# Mutational analysis of a minibinder against a fungal RNase III domain

The target was an RNase III domain-containing protein from leotiomyceta.

Target sequence: MSLMRRTQRIEGCQAVLGYDFNDSDLLWEALQAAGSPVFAVGRRFLPDGNKRLAILGDAVLKLILIRDGYVHDESRGTGATIAALVEKLMCDPGIMNRNVSTVGSNTNLDSVGRRNGLNSFVEGNPSQQGVVPPNTMAATVEAILGAVFLDSGLESVAEVMETLGLVPA

Starting binder sequence: NKKKKKKIMAEILELLADLIYAVVYFLRRLLKKGDDDDEDTEELREILKDLKKAYEEAKEGKKSVEEILEEASKSIERLRKFLRRN

Predicted structure:
């Protein structure tokens, strides 16, 4: 891929996010879906495309949604103990069942990505002729958030989430 | 509001599980590269140990939501620092 193609995708994506990366290699990595012919960005080998960033971004997304939702609920002074809530939850067997896909649902992440036009920046498998499957779109949204987190930290991620419409209810 | 508190704790447990998964993924990648930097490997193992402890404390109800979120935030920041240099 030419340097012009990368530059155009980075600039276009940054405009949609409302965020300019300090290290544009992070954004370029985030745009590399599974099957992309890009095997390295900078010194970093990408055996699984943007998966490392997507995994990170999913965790960061959850942390921000919980933090912002809990702070708002705490100001209402409910009084319920967290210990009682934990005992009523059956979560141990579910840890290993790819809980990533249930929080920040793939359907919502896919919809948000497409609604903002992020699908046009994804570097995927050439045999798919530019088609971005829903799972790929969702993973790319998470990877972009992971990239923003590595580049600037939690508050920048929160700002990008607001711009994209990934806000708590 | 009790339903919101139950949902928040369930989401915190899912967050901790996802962080544990992420650390295991990164540890496997580091070991697969054959780059045995004992400091990097030990940092990930320490993060994993702290996350597992936080998960058990949350499940047993031994710590508040605020305390568990602080532990998760510390772990995610340590992971950020690791990923920025690796």
């Amino acid at each position: 891929m030419s340097l012009m193609r990368r530059t155009q995708r980075i600039e276009g994506c940054q405009a949609v996010l409302g965020y300019d990366f300090n290290d544009s290699d992070l954004l370029w990595e985030a745009l590399q879906a599974a099957g992309s012919p890009v095997f390295a960005v900078g010194r970093r080998f990408l055996p699984d495309g943007n998966k490392r960033l997507a995994i990170l971004g999913d965790a960061v997304l959850k942390l921000i949604l919980i933090r912002d939702g809990y702070v708002h609920d705490e100001s209402r002074g409910t009084g319920a103990t967290i210990a009682a809530l934990v005992e009523k939850l059956m979560c141990d067997p579910g840890i290993m069942n790819r809980n990533v896909s249930t929080v920040g649902s793939n359907t919502n992440l896919d919809s948000v990505g497409r609604r903002n036009g992020l699908n046009s920046f994804v570097e995927g498998n050439p045999s798919q002729q530019g088609v971005v499957p829903p799972n790929t779109m969702a993973a790319t949204v998470e990877a972009i958030l992971g990239a923003v987190f590595l580049d600037s930290g939690l508050e920048s991620v929160a700002e990008v989430m607001e711009t994209l419409g990934l806000v708590p209810a | 509001n009790k339903k919101k508190k139950k949902k928040i704790m369930a989401e915190i447990l899912e967050l901790l599980a996802d962080l544990i998964y992420a650390v295991v993924y990164f540890l496997r990648r580091l070991l697969k590269k054959g780059d045995d930097d004992d400091e990097d490997t030990e940092e990930l193992r320490e993060i994993l140990k702290d996350l597992k402890k936080a998960y058990e404390e949350a499940k047993e109800g031994k710590k508040s939501v605020e305390e568990i979120l602080e532990e998760a935030s510390k772990s995610i920041e340590r992971l950020r620092k690791f990923l920025r240099r690796n």

All structures and binding outcomes described here were computed by a predictive model rather than measured.

## I8R

Ile8, in the binder's first helix, lay against target Tyr70. Its mutation to arginine was predicted to be favorable for binding, and I8R became the parent. The binder shifted, leaving Arg8 only grazing target Ile66, while binder Leu69 gained target Arg67 and binder Val65 left Tyr70. The benefit may have come from this repositioning, since arginine itself made little contact.

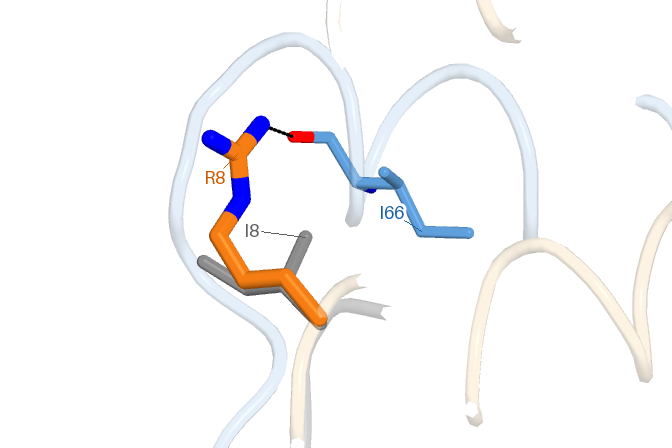
I8R near target Ile66, with the old side chain in gray, the new one in orange and target residues in blue. Dashes in these pictures mark polar contacts in a single prediction; only those that persist from model to model count as bonds in the text.

## K4A

Lys4, early in the same helix, had no stable contact with the target. The K4A variant was predicted to bind about as strongly as the parent and was not kept. Alanine also made no stable contact, suggesting that this position contributed little.

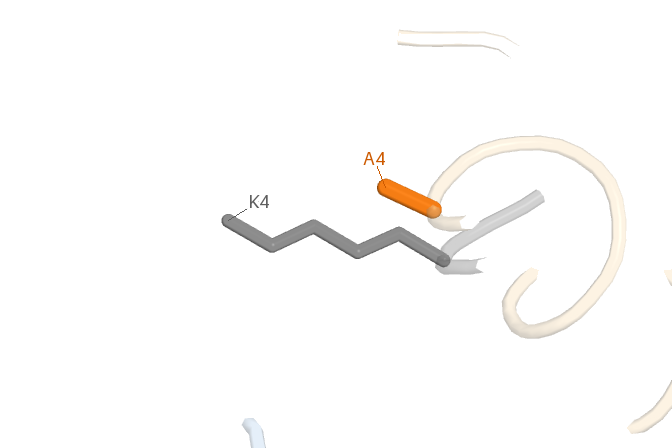
K4A, with no target residue close enough to be drawn.

## N1S/L15Q

The binder's terminal Asn1 had no lasting target contact, whereas Leu15, in the first helix, packed against target Lys62, Leu63 and Ile66. In silico, N1S/L15Q lowered affinity sharply. Ser1 remained free, and Gln15 lost Leu63. Binder Tyr25 also lost its hydrogen bond to target Asp48. A polar amide probably suited the largely hydrophobic patch poorly, although this variant did not separate the mutations.

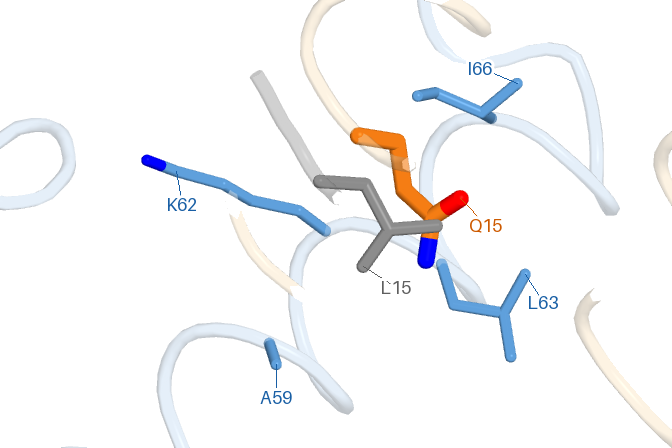
L15Q with target Ala59, Lys62, Leu63 and Ile66.

## Y25P

Tyr25, in the binder's first helix, hydrogen-bonded to target Asp48 and rested on Lys51, Arg52 and Ile55. Y25P was predicted to be highly unfavorable for binding. The model could not place this variant reliably. Proline removes the aromatic ring and cannot donate a backbone hydrogen bond, so both lost packing and a distorted helix were plausible causes.

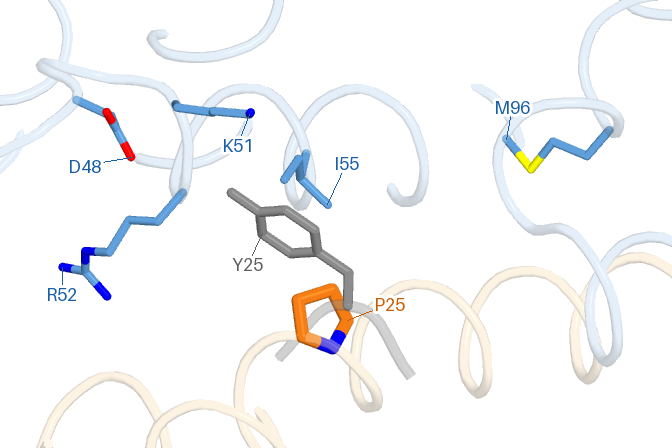
Y25P with target Asp48, Lys51, Arg52 and Ile55.

## A17G/F26K

In the first helix, binder Ala17 brushed target Ile82 and Val86, and binder Phe26 lay against target Arg52. The A17G/F26K variant was expected to bind far less strongly. No dependable binding position emerged. Glycine may have loosened the helix, and lysine may have been repelled by Arg52, but neither mutation was examined alone.

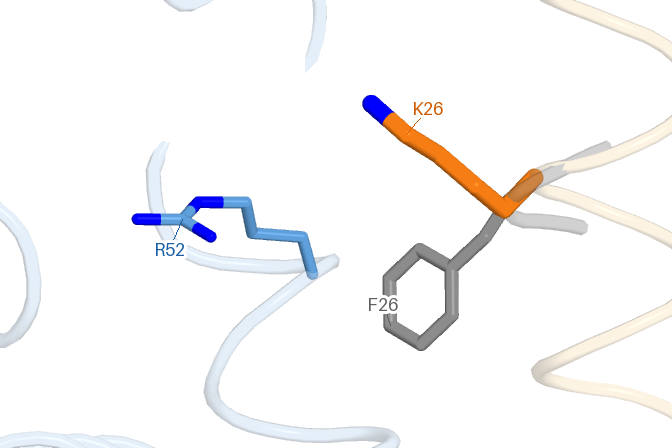
F26K beside target Arg52, with the variant overlaid on the earlier design's pose.

## L15Q/Y55R

Binder Leu15 contacted target Lys62, Leu63 and Ile66, and Tyr55, in the binder's second helix, touched target Val86. In silico, L15Q/Y55R greatly reduced affinity. Gln15 again lost Leu63, and Arg55 found no steady partner. As the binder moved, its Glu11 and Ile12 left target Ile66, and its Leu19 left target Ala59. The recurring loss cast suspicion on Gln15 without clearing Arg55.

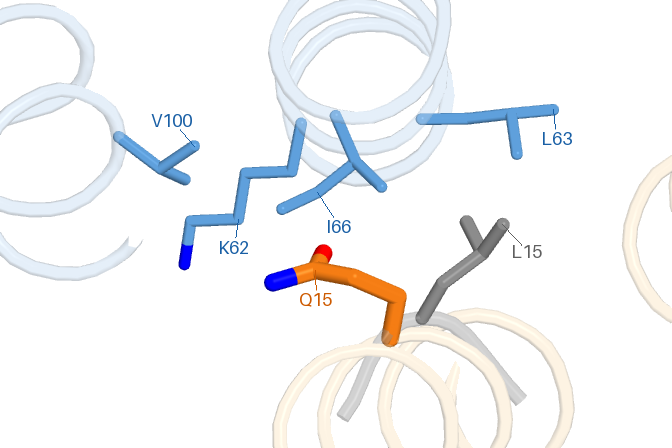
L15Q with target Lys62, Leu63 and Ile66, the old binder overlaid on the new pose.

## Y21W

Tyr21, in the binder's first helix, packed against target Ile55 and Met96. Y21W was predicted to be unfavorable for binding. Tryptophan held no stable target contact, perhaps because its larger ring did not fit the space tyrosine had occupied.

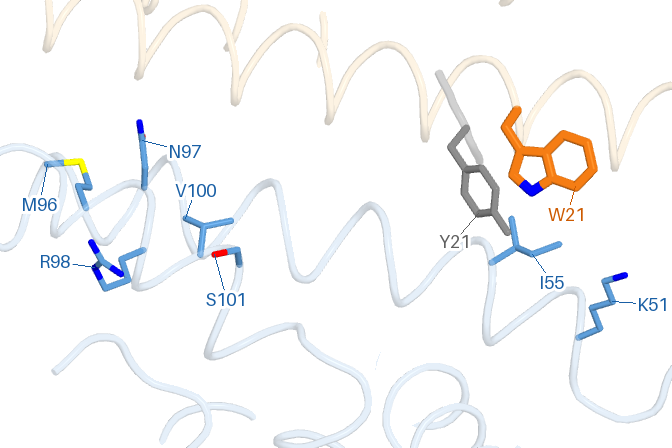
Y21W near target Ile55 and Met96.

## L83V

Leu83, late in the binder's third helix, touched target Leu56 and Leu150. The L83V variant was modelled as binding about as strongly, and the parent was retained. The shorter valine kept only Leu150, but binder Leu79 picked up Leu56, possibly compensating. Binder Tyr25 lost its hydrogen bond to target Asp48, which therefore appeared dispensable.

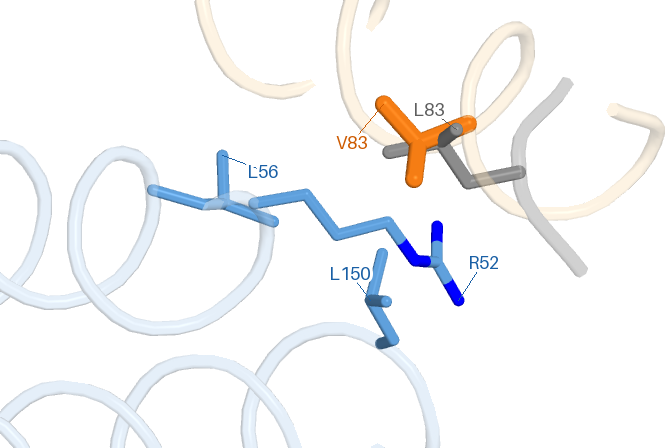
L83V with target Arg52, Leu56 and Leu150.

## E11Q/K52R

Binder Glu11, in the first helix, lay against target Ile66 and Val71, and binder Lys52, in the second, against target Met90. In silico, E11Q/K52R left affinity essentially unchanged, and it was not adopted. Both new residues kept those contacts, and the arginine added a hydrogen bond to the Met90 backbone. These conservative mutations apparently preserved the fit, with no net gain from the added bond.

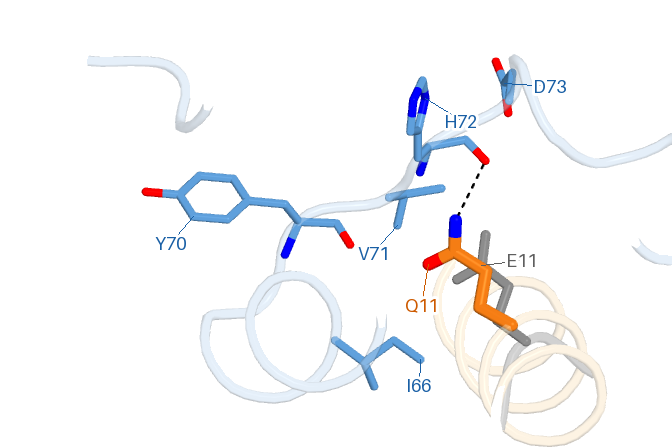
E11Q with target Ile66, Tyr70 and Val71.

## E11R/Y21Q

Binder Glu11 touched target Ile66 and Val71, while binder Tyr21 touched target Ile55 and Met96. E11R/Y21Q was predicted to be roughly neutral for binding and was set aside. In a shifted pose, Arg11 kept Ile66 and hydrogen-bonded to target Ser75 and the His72 backbone, and Gln21 moved onto target Leu85 and Leu89. Binder Ile76 lost target Ala59 and Val60, so gains and losses may have cancelled. Tyr21 was evidently replaceable in this combination.

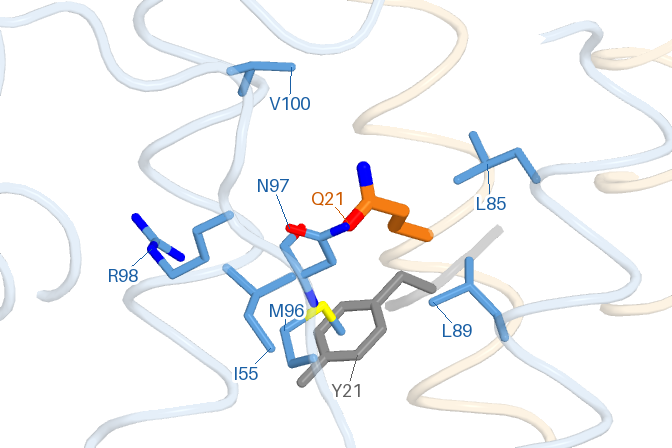
Y21Q with target Ile55, Leu85, Leu89 and Met96.

## L13A

Leu13, in the binder's first helix, made no steady target contact. The L13A variant was predicted to bind less strongly. Alanine made none either, but the pose changed: binder Ile76 left target Ala59, and binder Arg80 lost its hydrogen bond to the backbone of target Leu150. Leucine may have supported the binder's own fold, indirectly positioning the third helix.

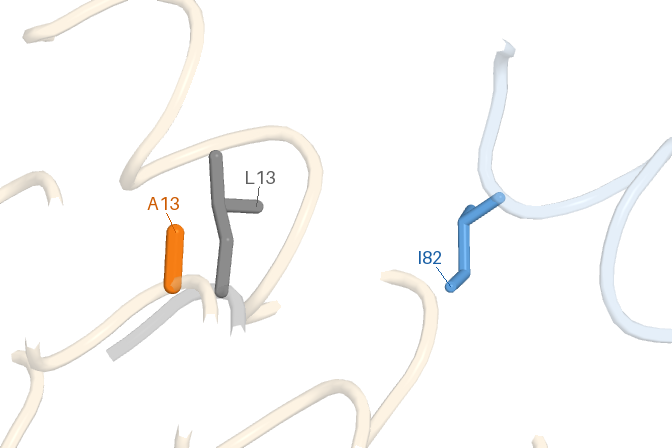
L13A near target Ile82.

## L13Y/R28H

Binder Leu13 lacked a stable target partner, and Arg28, further along its helix, skimmed target Pro93, Gly94 and Met96. In silico, L13Y/R28H lowered affinity. His28 settled against Met96 and Tyr13 made no lasting contact, while binder Ile76 and Arg80 suffered the same losses as in L13A. This suggested a preference for leucine's shape at position 13, though His28 may have contributed.

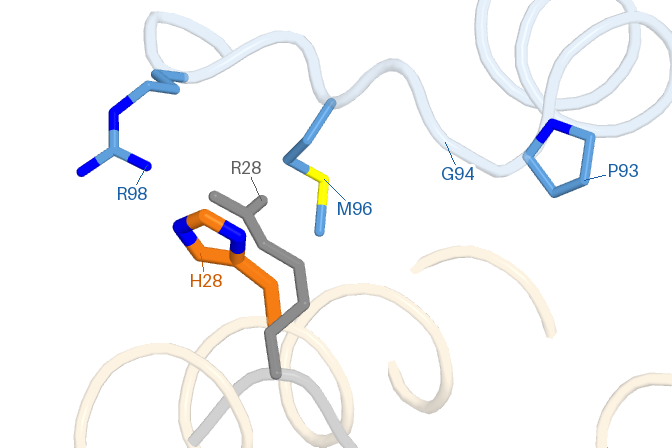
R28H with target Pro93, Gly94 and Met96.

## R80L

Arg80, in the binder's third helix, hydrogen-bonded to the backbone of target Phe149 and Leu150 and packed against both residues and Gly153. R80L was predicted to be strongly unfavorable for binding. No reliable complex was obtained. Carbonyls exposed at the end of a helix suit a positively charged hydrogen-bond donor, so leucine probably removed an anchor.

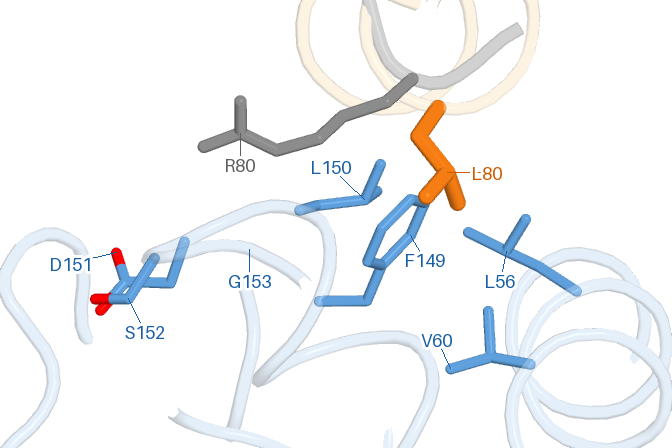
R80L near target Phe149, Leu150 and Gly153, with the variant overlaid on the earlier design's pose.

## Y55K/I76M

Binder Tyr55 touched target Val86, and Ile76, in the third helix, sat against target Ala59, Val60, Leu63 and Phe149. The Y55K/I76M variant was predicted to bind more strongly and became the parent, retaining I8R. Lys55 had no stable contact, and Met76 kept only Leu63 and Phe149.

The binder repositioned so that its Arg8 lay on target Tyr70 and formed a salt bridge with Glu74. Binder Phe26 reached target Leu56, and binder Asp18 moved away from the like charge of target Asp58. These changes may have outweighed the lost packing, but neither mutation could be credited individually.

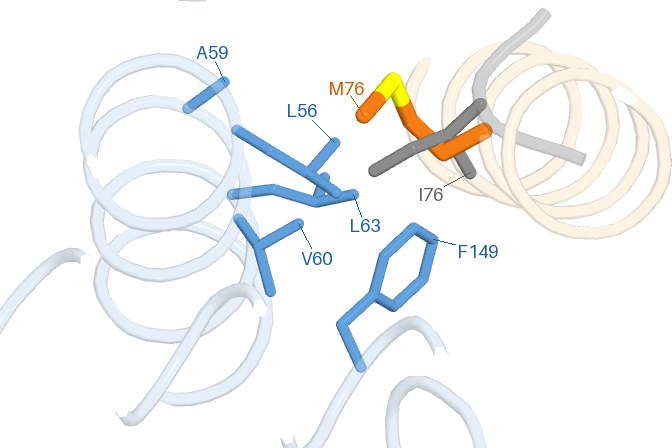
I76M with target Ala59, Val60, Leu63 and Phe149.

## L15Q

In the new parent, binder Leu15 still packed against target Lys62, Leu63 and Ile66. In silico, L15Q alone lowered affinity. Glutamine hydrogen-bonded to the backbone of target Ala59 but once more lost Leu63, and binder Leu69 left target Arg67. The polar bond apparently could not replace leucine's hydrophobic packing.

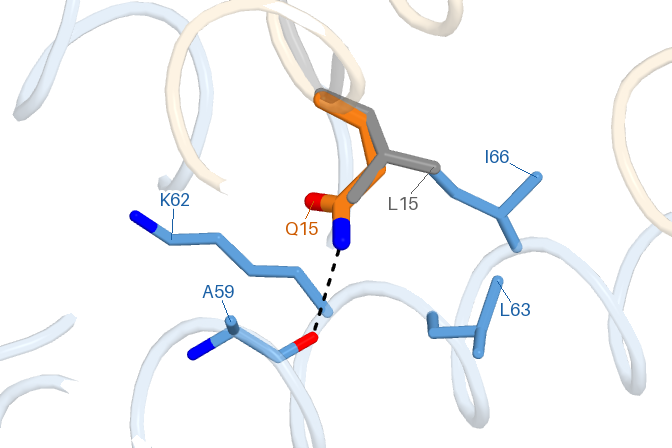
L15Q with target Ala59, Lys62, Leu63 and Ile66, the old binder overlaid on the new pose.

## L15Q/E66P

Binder Leu15 occupied the same patch, while Glu66, early in the binder's third helix, had no steady target contact in this parent. L15Q/E66P was predicted to be very unfavorable for binding. The pose shifted, with Gln15 only brushing target Ile66 and Pro66 meeting target Tyr70. Binder Arg8 lost its salt bridge to target Glu74, and binder Arg80 its bond to the target Phe149 backbone. The decline exceeded that of L15Q alone, suggesting that proline added harm by disturbing the helix.

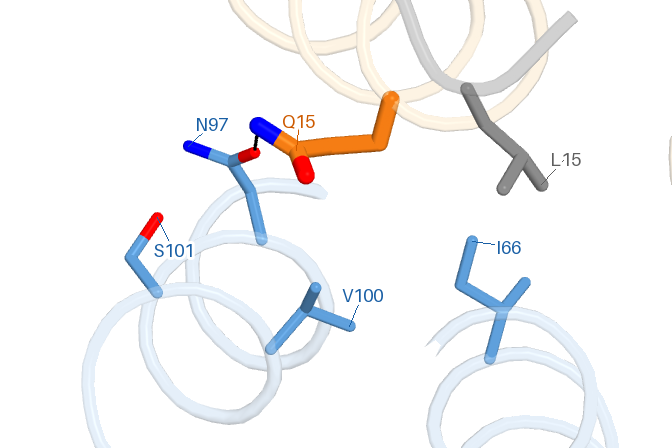
L15Q near target Ile66, with the old binder overlaid on the new pose.

## The resulting design

The best design overall was I8R/Y55K/I76M, which was predicted to bind more strongly than the starting binder, through a confidently modelled interface.

Final binder sequence: NKKKKKKRMAEILELLADLIYAVVYFLRRLLKKGDDDDEDTEELREILKDLKKAKEEAKEGKKSVEEILEEASKSMERLRKFLRRN

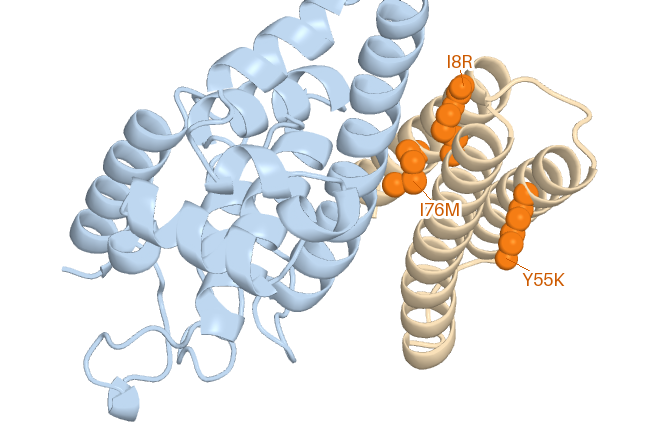
The whole complex, with the target in pale blue, the binder in pale orange and the I8R, Y55K and I76M side chains as orange spheres.

## What the target requires of a binder

The predictions favored an interface carried by the binder's first and third helices. Its clearest preferences were leucine at position 15, against target Lys62, Leu63 and Ile66, and arginine at 80, bonding to the target backbone around Phe149 and Leu150. Arginine was also favored at 8, ultimately beside target Tyr70 and Glu74.

Hydrophobic side chains at binder positions 19, 69, 76 and 83 covered the target surface from Leu56 to Ile66 and around Phe149, with methionine accepted at 76 and valine at 83. Aromatic binder residues at 25 and 26 lay over target Arg52, and binder Asp18 paired with target Lys62, although that pairing was never tested by mutation.

Binder positions 4, 11 and 52 tolerated the changes tried. The predictions argued against glutamine at 15, leucine at 80, tryptophan at 21, proline within these helices, the A17G/F26K combination, and replacing Leu13, which seemed to matter without steadily touching the target.